# Fitting a minibinder to a nucleotidyl transferase domain

How does a small protein hold a surface where greasy side chains sit right beside charged ones? Covering the first kind releases water, but covering the second is costly unless a polar partner is supplied. This site poses that problem twice, on a helix where a phenylalanine lies among acids and on a nearby hydrophobic patch bordered by lysine and arginine.

Our target is a polymerase nucleotidyl transferase domain-containing protein from Actinomycetota: MRSWLPGGDNGDVTVDLRDSRIAEVCRRYGVAELSVFGSVARGDDTDSSDVDLLYVLAPDSKLGFEIVDLRDELEKIVGRHVDLVPKSRLKWVIRDRVLAEARVLYAA

We start with this 72-residue minibinder: VKEKLRKLLDRFRRFLIMIIRTIIYYLLYPNGDPENIPPNPPAAYYAEPDIEAYARIFRQFFEELREILEEA

Predicted structure:
């Protein structure tokens, strides 16, 4: 598995995309599915790359401007800047590429 | 009351920045280019604006603001 956490060099920067804290946050904000895509999913990210996350909301659709709080909490867990993208709003031209590289991190 | 108001305004301000960025990127890159994705693109590059959601969220903001002010 290509690691987002370089083995043995330190513990300062952690990209643990299978962390149980991610699942807990998703449950609190009503996120039904969270996936990683982009450079992190492809394995060609750098330390300065954003972590691109694709989300699907539970049917209650209650997530409003709390989206910024969700982003903040995920950034704390991941240790890097997080970009949140709603799957329902993907531009159609790039949708297939995004979905092809996406890897599920959490599913309710 | 003052802490709740400050938190609400900060969250709303950050949300406004996010939607403004999304709209600007949509105007610049309405469809994206899967063959030539810019390096380290922001989330705004990938998504279309959701105007109906934005309108709902604006209503949510004013409703929460009203509730806070009525407690004061």

Every structure and outcome here comes from computation, not from measurement at the bench.

The binder's two helices flank target F65, while the long loop between them runs along target R89 through V98. Each candidate changes the baseline, meaning the best binder so far.

## Helix 2 and the target backbone

Take A53Q, in helix 2, where the alanine has no steady contact with the target. Would this candidate bind better or worse than the starting design?

Better, by prediction, and it becomes the baseline. Binder Q53 hydrogen bonds to the backbone of target L63, and binder N31 gains contacts with target K91, W92 and V93. The longer, polar side chain probably spans a gap that alanine cannot.

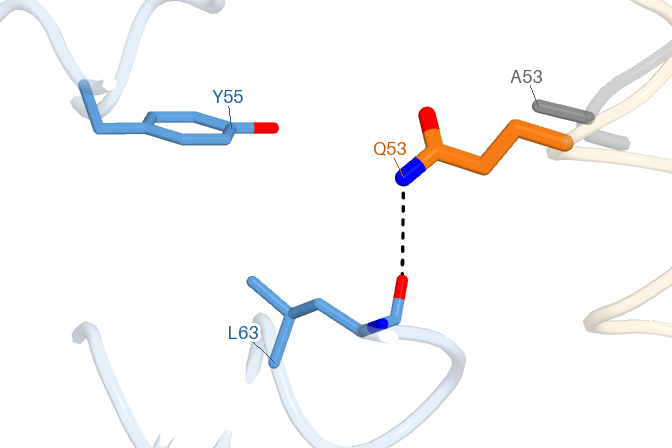
A53Q beside target Y55 and L63, with the old side chain gray, the new one orange and target residues blue. Dashes in these pictures mark polar contacts in a single prediction; a bond that most other predictions lack is treated as absent in the text.

Now consider I51P/I57S, in the same helix. Binder I51 has no steady partner, while I57 rests against target G64 and F65. What does this pair do to the strength of the complex?

It is predicted to strengthen it, and we keep both changes. Binder S57 preserves the packing and adds a hydrogen bond to the backbone of target F65, while P51 only grazes target R89. The new bond is a plausible cause, though proline might also steady the start of the helix.

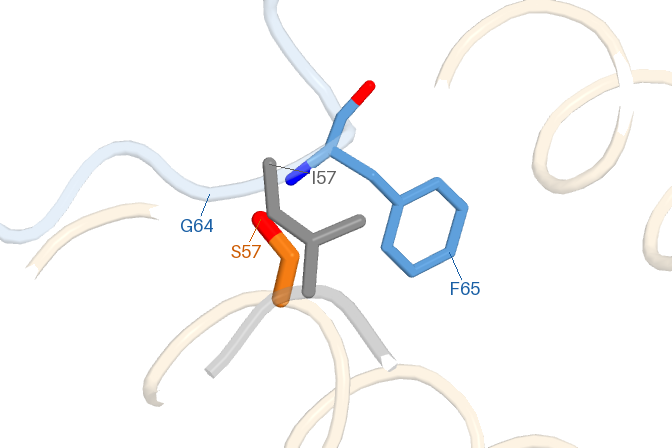
I57S with target G64 and F65.

## The flanking helices and the loop between them

In F12E/N31E/Y45A/Q53E, helix 1 gives up a phenylalanine lying on target F65. In the binder's loop, N31 touches target V93 and Y45 meets target K91 and I94, while binder Q53 now bonds to the backbone of target G64. Is binding compromised?

Yes, severely in the model, so the baseline stays. The new glutamates make only glancing contact, and binder A45 keeps the backbone bond to target K91 but loses I94. Charge beside a hydrophobic ring and lost packing could both contribute.

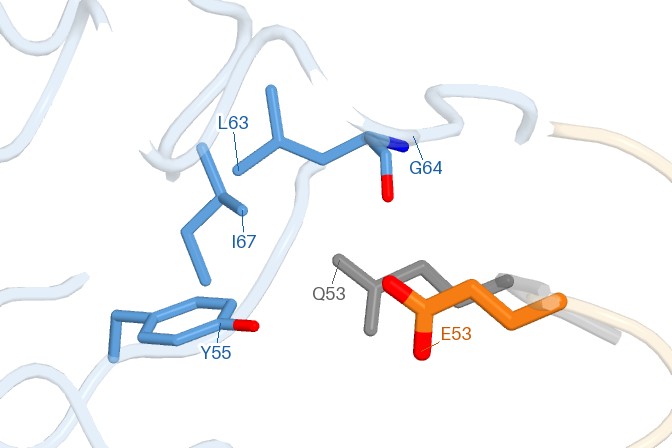
Q53E with target Y55, L63, G64 and I67.

Next is R11P/A43G/A44L/F61A. Binder R11 and F61 touch target F65 from their respective helices, and R11 forms a salt bridge with target D69. In the loop, A43 contacts target D83 and A44 brushes target K91. Better or worse?

Far worse; predicted binding drops, and we set it aside. Binder P11 and A61 still touch target F65, but the salt bridge is gone, as is the packing at position 43. Proline may also distort helix 1, though no single change can be blamed.

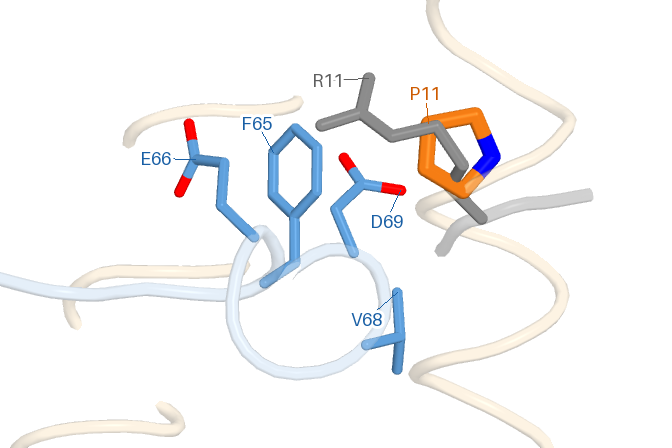
R11P with target F65, E66, V68 and D69.

The binder's loop residue Y46 nestles among target F37, V85, I94 and V98, and bonds backbone to backbone with target K91. What does Y46I do to the complex?

Nothing notable to its computed strength, and tyrosine stays. Isoleucine retains target F37, I94 and the backbone bond, which suggests that a smaller hydrophobic group can do much of the same work.

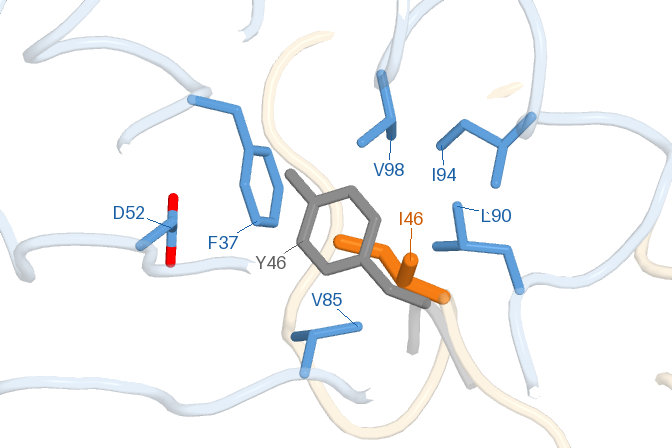
Y46I among target F37, D52, V85, L90, I94 and V98.

Return to binder Q53, which lies against target G64 and bonds to its backbone. Does Q53E alone compromise binding?

Yes, predicted binding weakens, and we keep glutamine. Glutamate merely skims target L63 and G64. The two side chains have nearly the same shape, so the likely cause is the added charge or the loss of an amide that can donate a hydrogen bond.

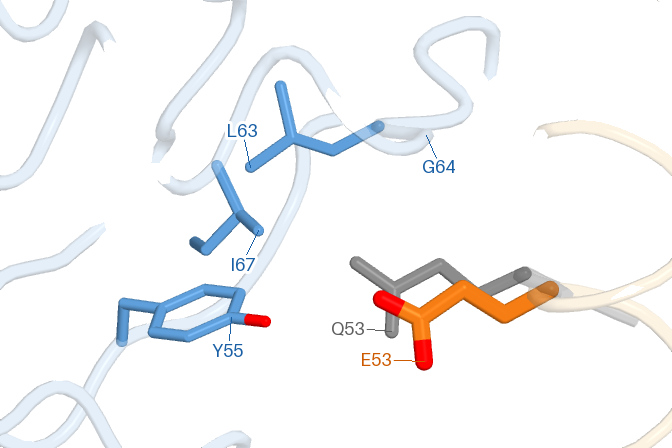
Q53E near target Y55, L63, G64 and I67.

One turn along, binder S57 fits against target G64 and F65 and bonds to the latter's backbone. Would S57F bind better or worse?

Much worse, the prediction says, so serine remains. The ring touches the same residues but cannot make the hydrogen bond. Binder F12 and F15 also lose target F65, and Q53 loses its bond to target G64, as though the added bulk displaces its neighbours.

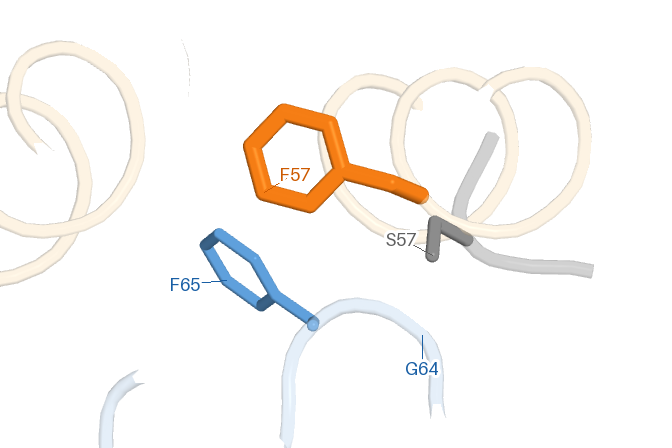
S57F with target G64 and F65.

## The face of helix 1 and the loop's edges

Consider F15V/Y25T/N31S/A47Y. In helix 1, F15 covers target F65 and I67, and Y25 grazes target K91. In the loop, N31 meets target V93, and A47 meets target P86 and R89. What happens to the strength of the complex?

It is predicted to stay about the same, and the baseline stands. Binder V15 keeps target F65 and trades I67 for V68, while Y47 adds target V85. Binder T25 and S31 touch little or nothing, so small gains and losses may cancel.

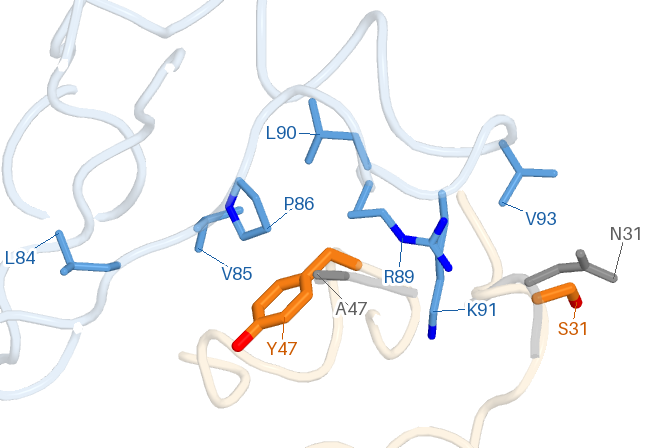
A47Y and N31S with target L84, V85, P86, R89, L90, K91 and V93.

R11M/F15Y/N40H/E64F alters binder R11, F15 and E64, all of which touch target F65. R11 also pairs with target D69, E64 sits near the like charge of target E66, and loop residue N40 brushes target S49. Does binding suffer?

It does in the model, and we pass. Binder M11 and Y15 spread over more of the target helix and F64 removes the repulsion, but the salt bridge disappears and H40 has no steady partner. Broader contact apparently does not make up for a poorer chemical match.

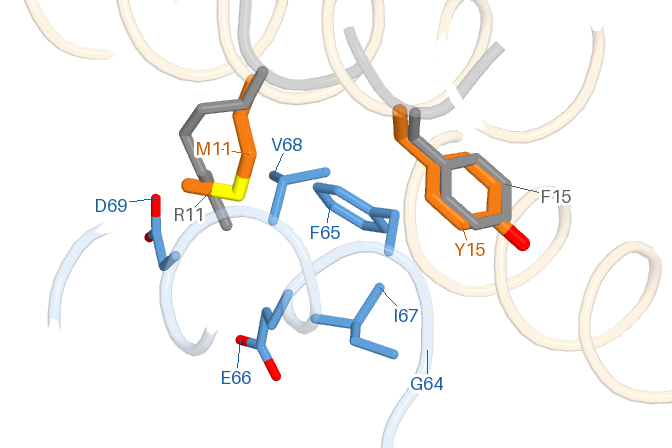
R11M and F15Y with target G64 through D69.

F15N/A47Y again replaces the binder ring on target F65 and I67, along with the alanine on target P86 and R89. Does it bind better or worse than the baseline?

Worse; predicted binding drops, and neither change is kept. Binder N15 and Y47 touch the same residues that V15 and Y47 did earlier. That points toward a preference for a nonpolar side chain at position 15, although the earlier candidate carried other changes too.

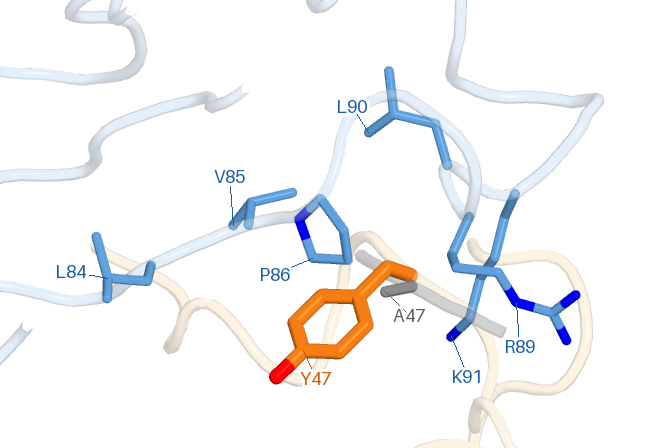
A47Y with target L84, V85, P86, R89, L90 and K91.

## The loop near target R97, and helix 2

Now take G32P/E35D/P41A/E67R. In the binder's loop, G32 only brushes target K91, as E35 does target R97 and P41 does target D52 and D83. Binder E67, in helix 2, has no steady contact. What do these changes do to the complex?

They strengthen it in the prediction, and all four join the baseline. Binder P32 settles against target K91, V93 and I94, and D35 forms a salt bridge with target R97, while A41 and R67 add no contacts. A stiffer loop and a better placed acid are reasonable explanations, but neither is tested alone.

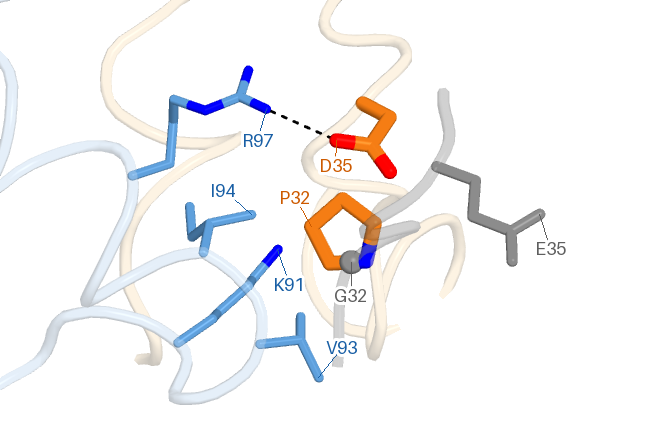
G32P and E35D with target K91, V93, I94 and R97.

Binder E70, near the end of helix 2, makes no lasting contact with the target. Does E70A compromise binding?

No, predicted binding is intact, though without a gain the baseline stays. Alanine finds no partner either, so this position probably contributes little to the interface.

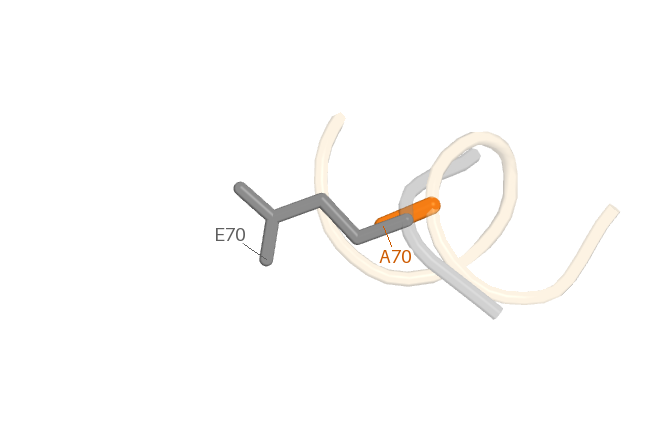
E70A, with no target residue close enough to draw.

Try D35E/A41L/Q53S/Q60F. In the loop, D35 pairs with target R97, and A41 skims target D52 and D83. In helix 2, Q53 rests on target G64, while Q60 touches target F65 and hydrogen bonds to its backbone and to target E66. Better or worse?

Far worse by computation, so none is carried forward. The salt bridge goes, binder L41 and S53 touch little or nothing, and F60 lies on target F65 without the hydrogen bonds. Losing polar links in both regions at once may explain the size of the drop.

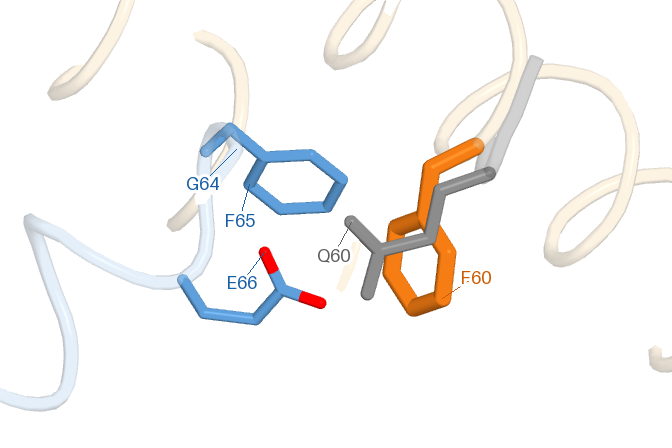
Q60F with target G64, F65 and E66.

## Around helix 1

D10R/I19A changes two helix 1 residues that have no steady contact with the target. What does it do to the strength of the complex?

It is predicted to strengthen it, and this becomes the baseline. Neither new residue gains a partner, so the contacts do not explain the result.

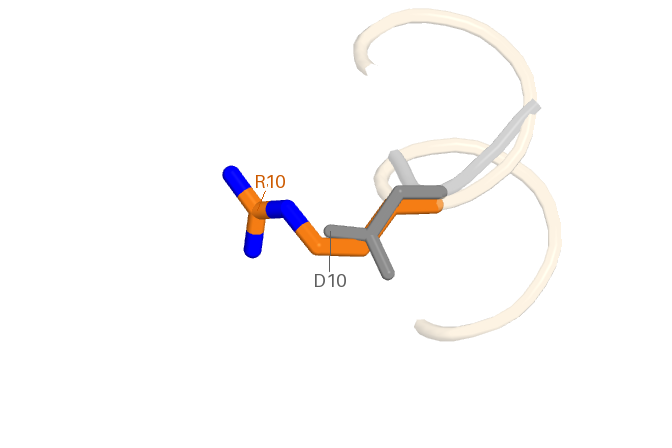
D10R, with no target residue near enough to show.

In F12R/A44I, the departing binder phenylalanine lies on target F65, and the loop alanine grazes target K91. Is binding compromised?

Yes, the predicted loss is large, and we keep the baseline. Binder R12 still touches target F65 and I44 gains a backbone bond to target K91, but binder L8 loses target F65 and M18 shifts from target I67 to V68. Together with the earlier glutamate, this suggests that charge suits position 12 poorly, though neither change came alone.

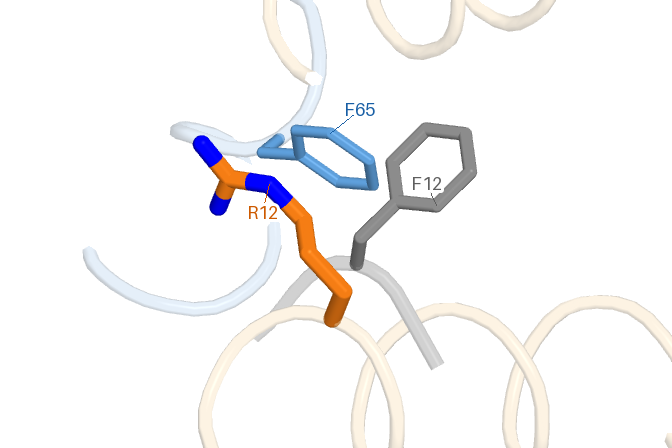
F12R with target F65.

Consider R11S/N40G. Binder R11 touches target F65 and pairs with target D69, while loop residue N40 now meets target S49 and bonds to the backbone of target S48 and D50. Would you expect better or worse binding?

Neither; the prediction is about the same, and the baseline holds. Binder S11 keeps target F65 and hydrogen bonds to D69, perhaps standing in for the salt bridge. G40 has no steady contact, so the asparagine's bonds appear dispensable here.

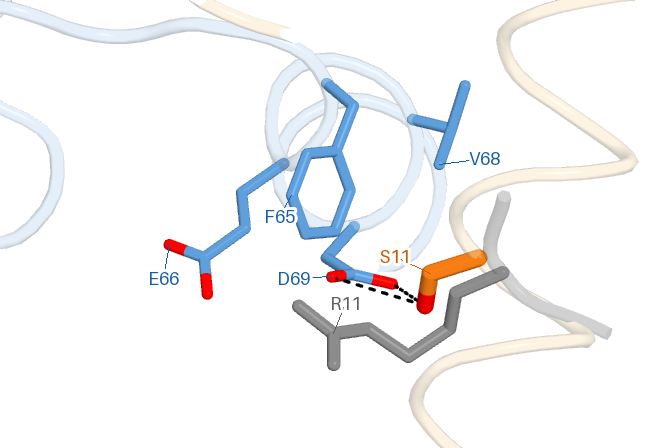
R11S with target F65, E66, V68 and D69.

L8F/R11A changes two binder residues that touch target F65, including the arginine paired with target D69. What does that do to the complex?

It greatly weakens it in the model, and neither change is kept. Both new residues touch target F65, but alanine offers D69 no polar partner. Every candidate that loses this polar link at position 11 fares worse, which suggests it matters, although the larger ring at position 8 may share the blame.

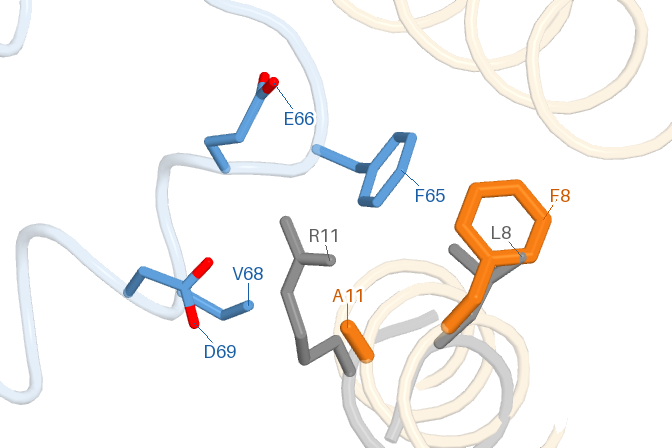
R11A and L8F with target F65, E66, V68 and D69.

## The whole interface

The best design carries A53Q, I51P/I57S, G32P/E35D/P41A/E67R and D10R/I19A. It is predicted to bind far better than the start, and its interface is modelled with confidence.

Its sequence is: VKEKLRKLLRRFRRFLIMAIRTIIYYLLYPNPDPDNIPPNAPAAYYAEPDPEQYARSFRQFFEELRRILEEA

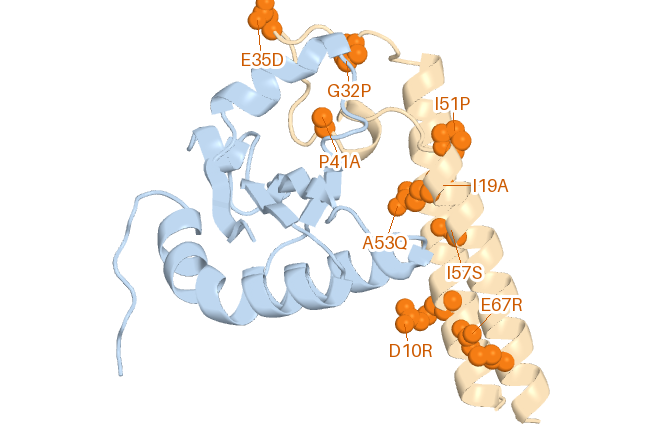
The final complex, with the target pale blue, the binder pale orange and side chains that differ from the start as orange spheres.

So what does this target want? Around target F65, the predictions favor nonpolar side chains at binder positions 8, 12 and 15, with a polar partner for target D69 at position 11, where arginine serves and serine appears tolerated. Along the backbone of target K62 through F65, they favor neutral hydrogen bonding groups: glutamine at binder position 53, a small serine at 57 and probably glutamine at 60.

In the binder's loop, they favor backbone pairing with target R89 and K91 and a hydrophobic group at 46, either tyrosine or isoleucine. Proline at 32 and aspartate at 35 are favored as part of a group of changes.

The clearest things to avoid are glutamate at 53 and a bulky ring at 57, since each lowers predicted binding by itself. Combined changes also argue against charge at 12, polarity at 15 and leaving target D69 without its partner at 11. On this mixed surface, the predictions favor matching each patch's chemistry over simply adding hydrophobic bulk.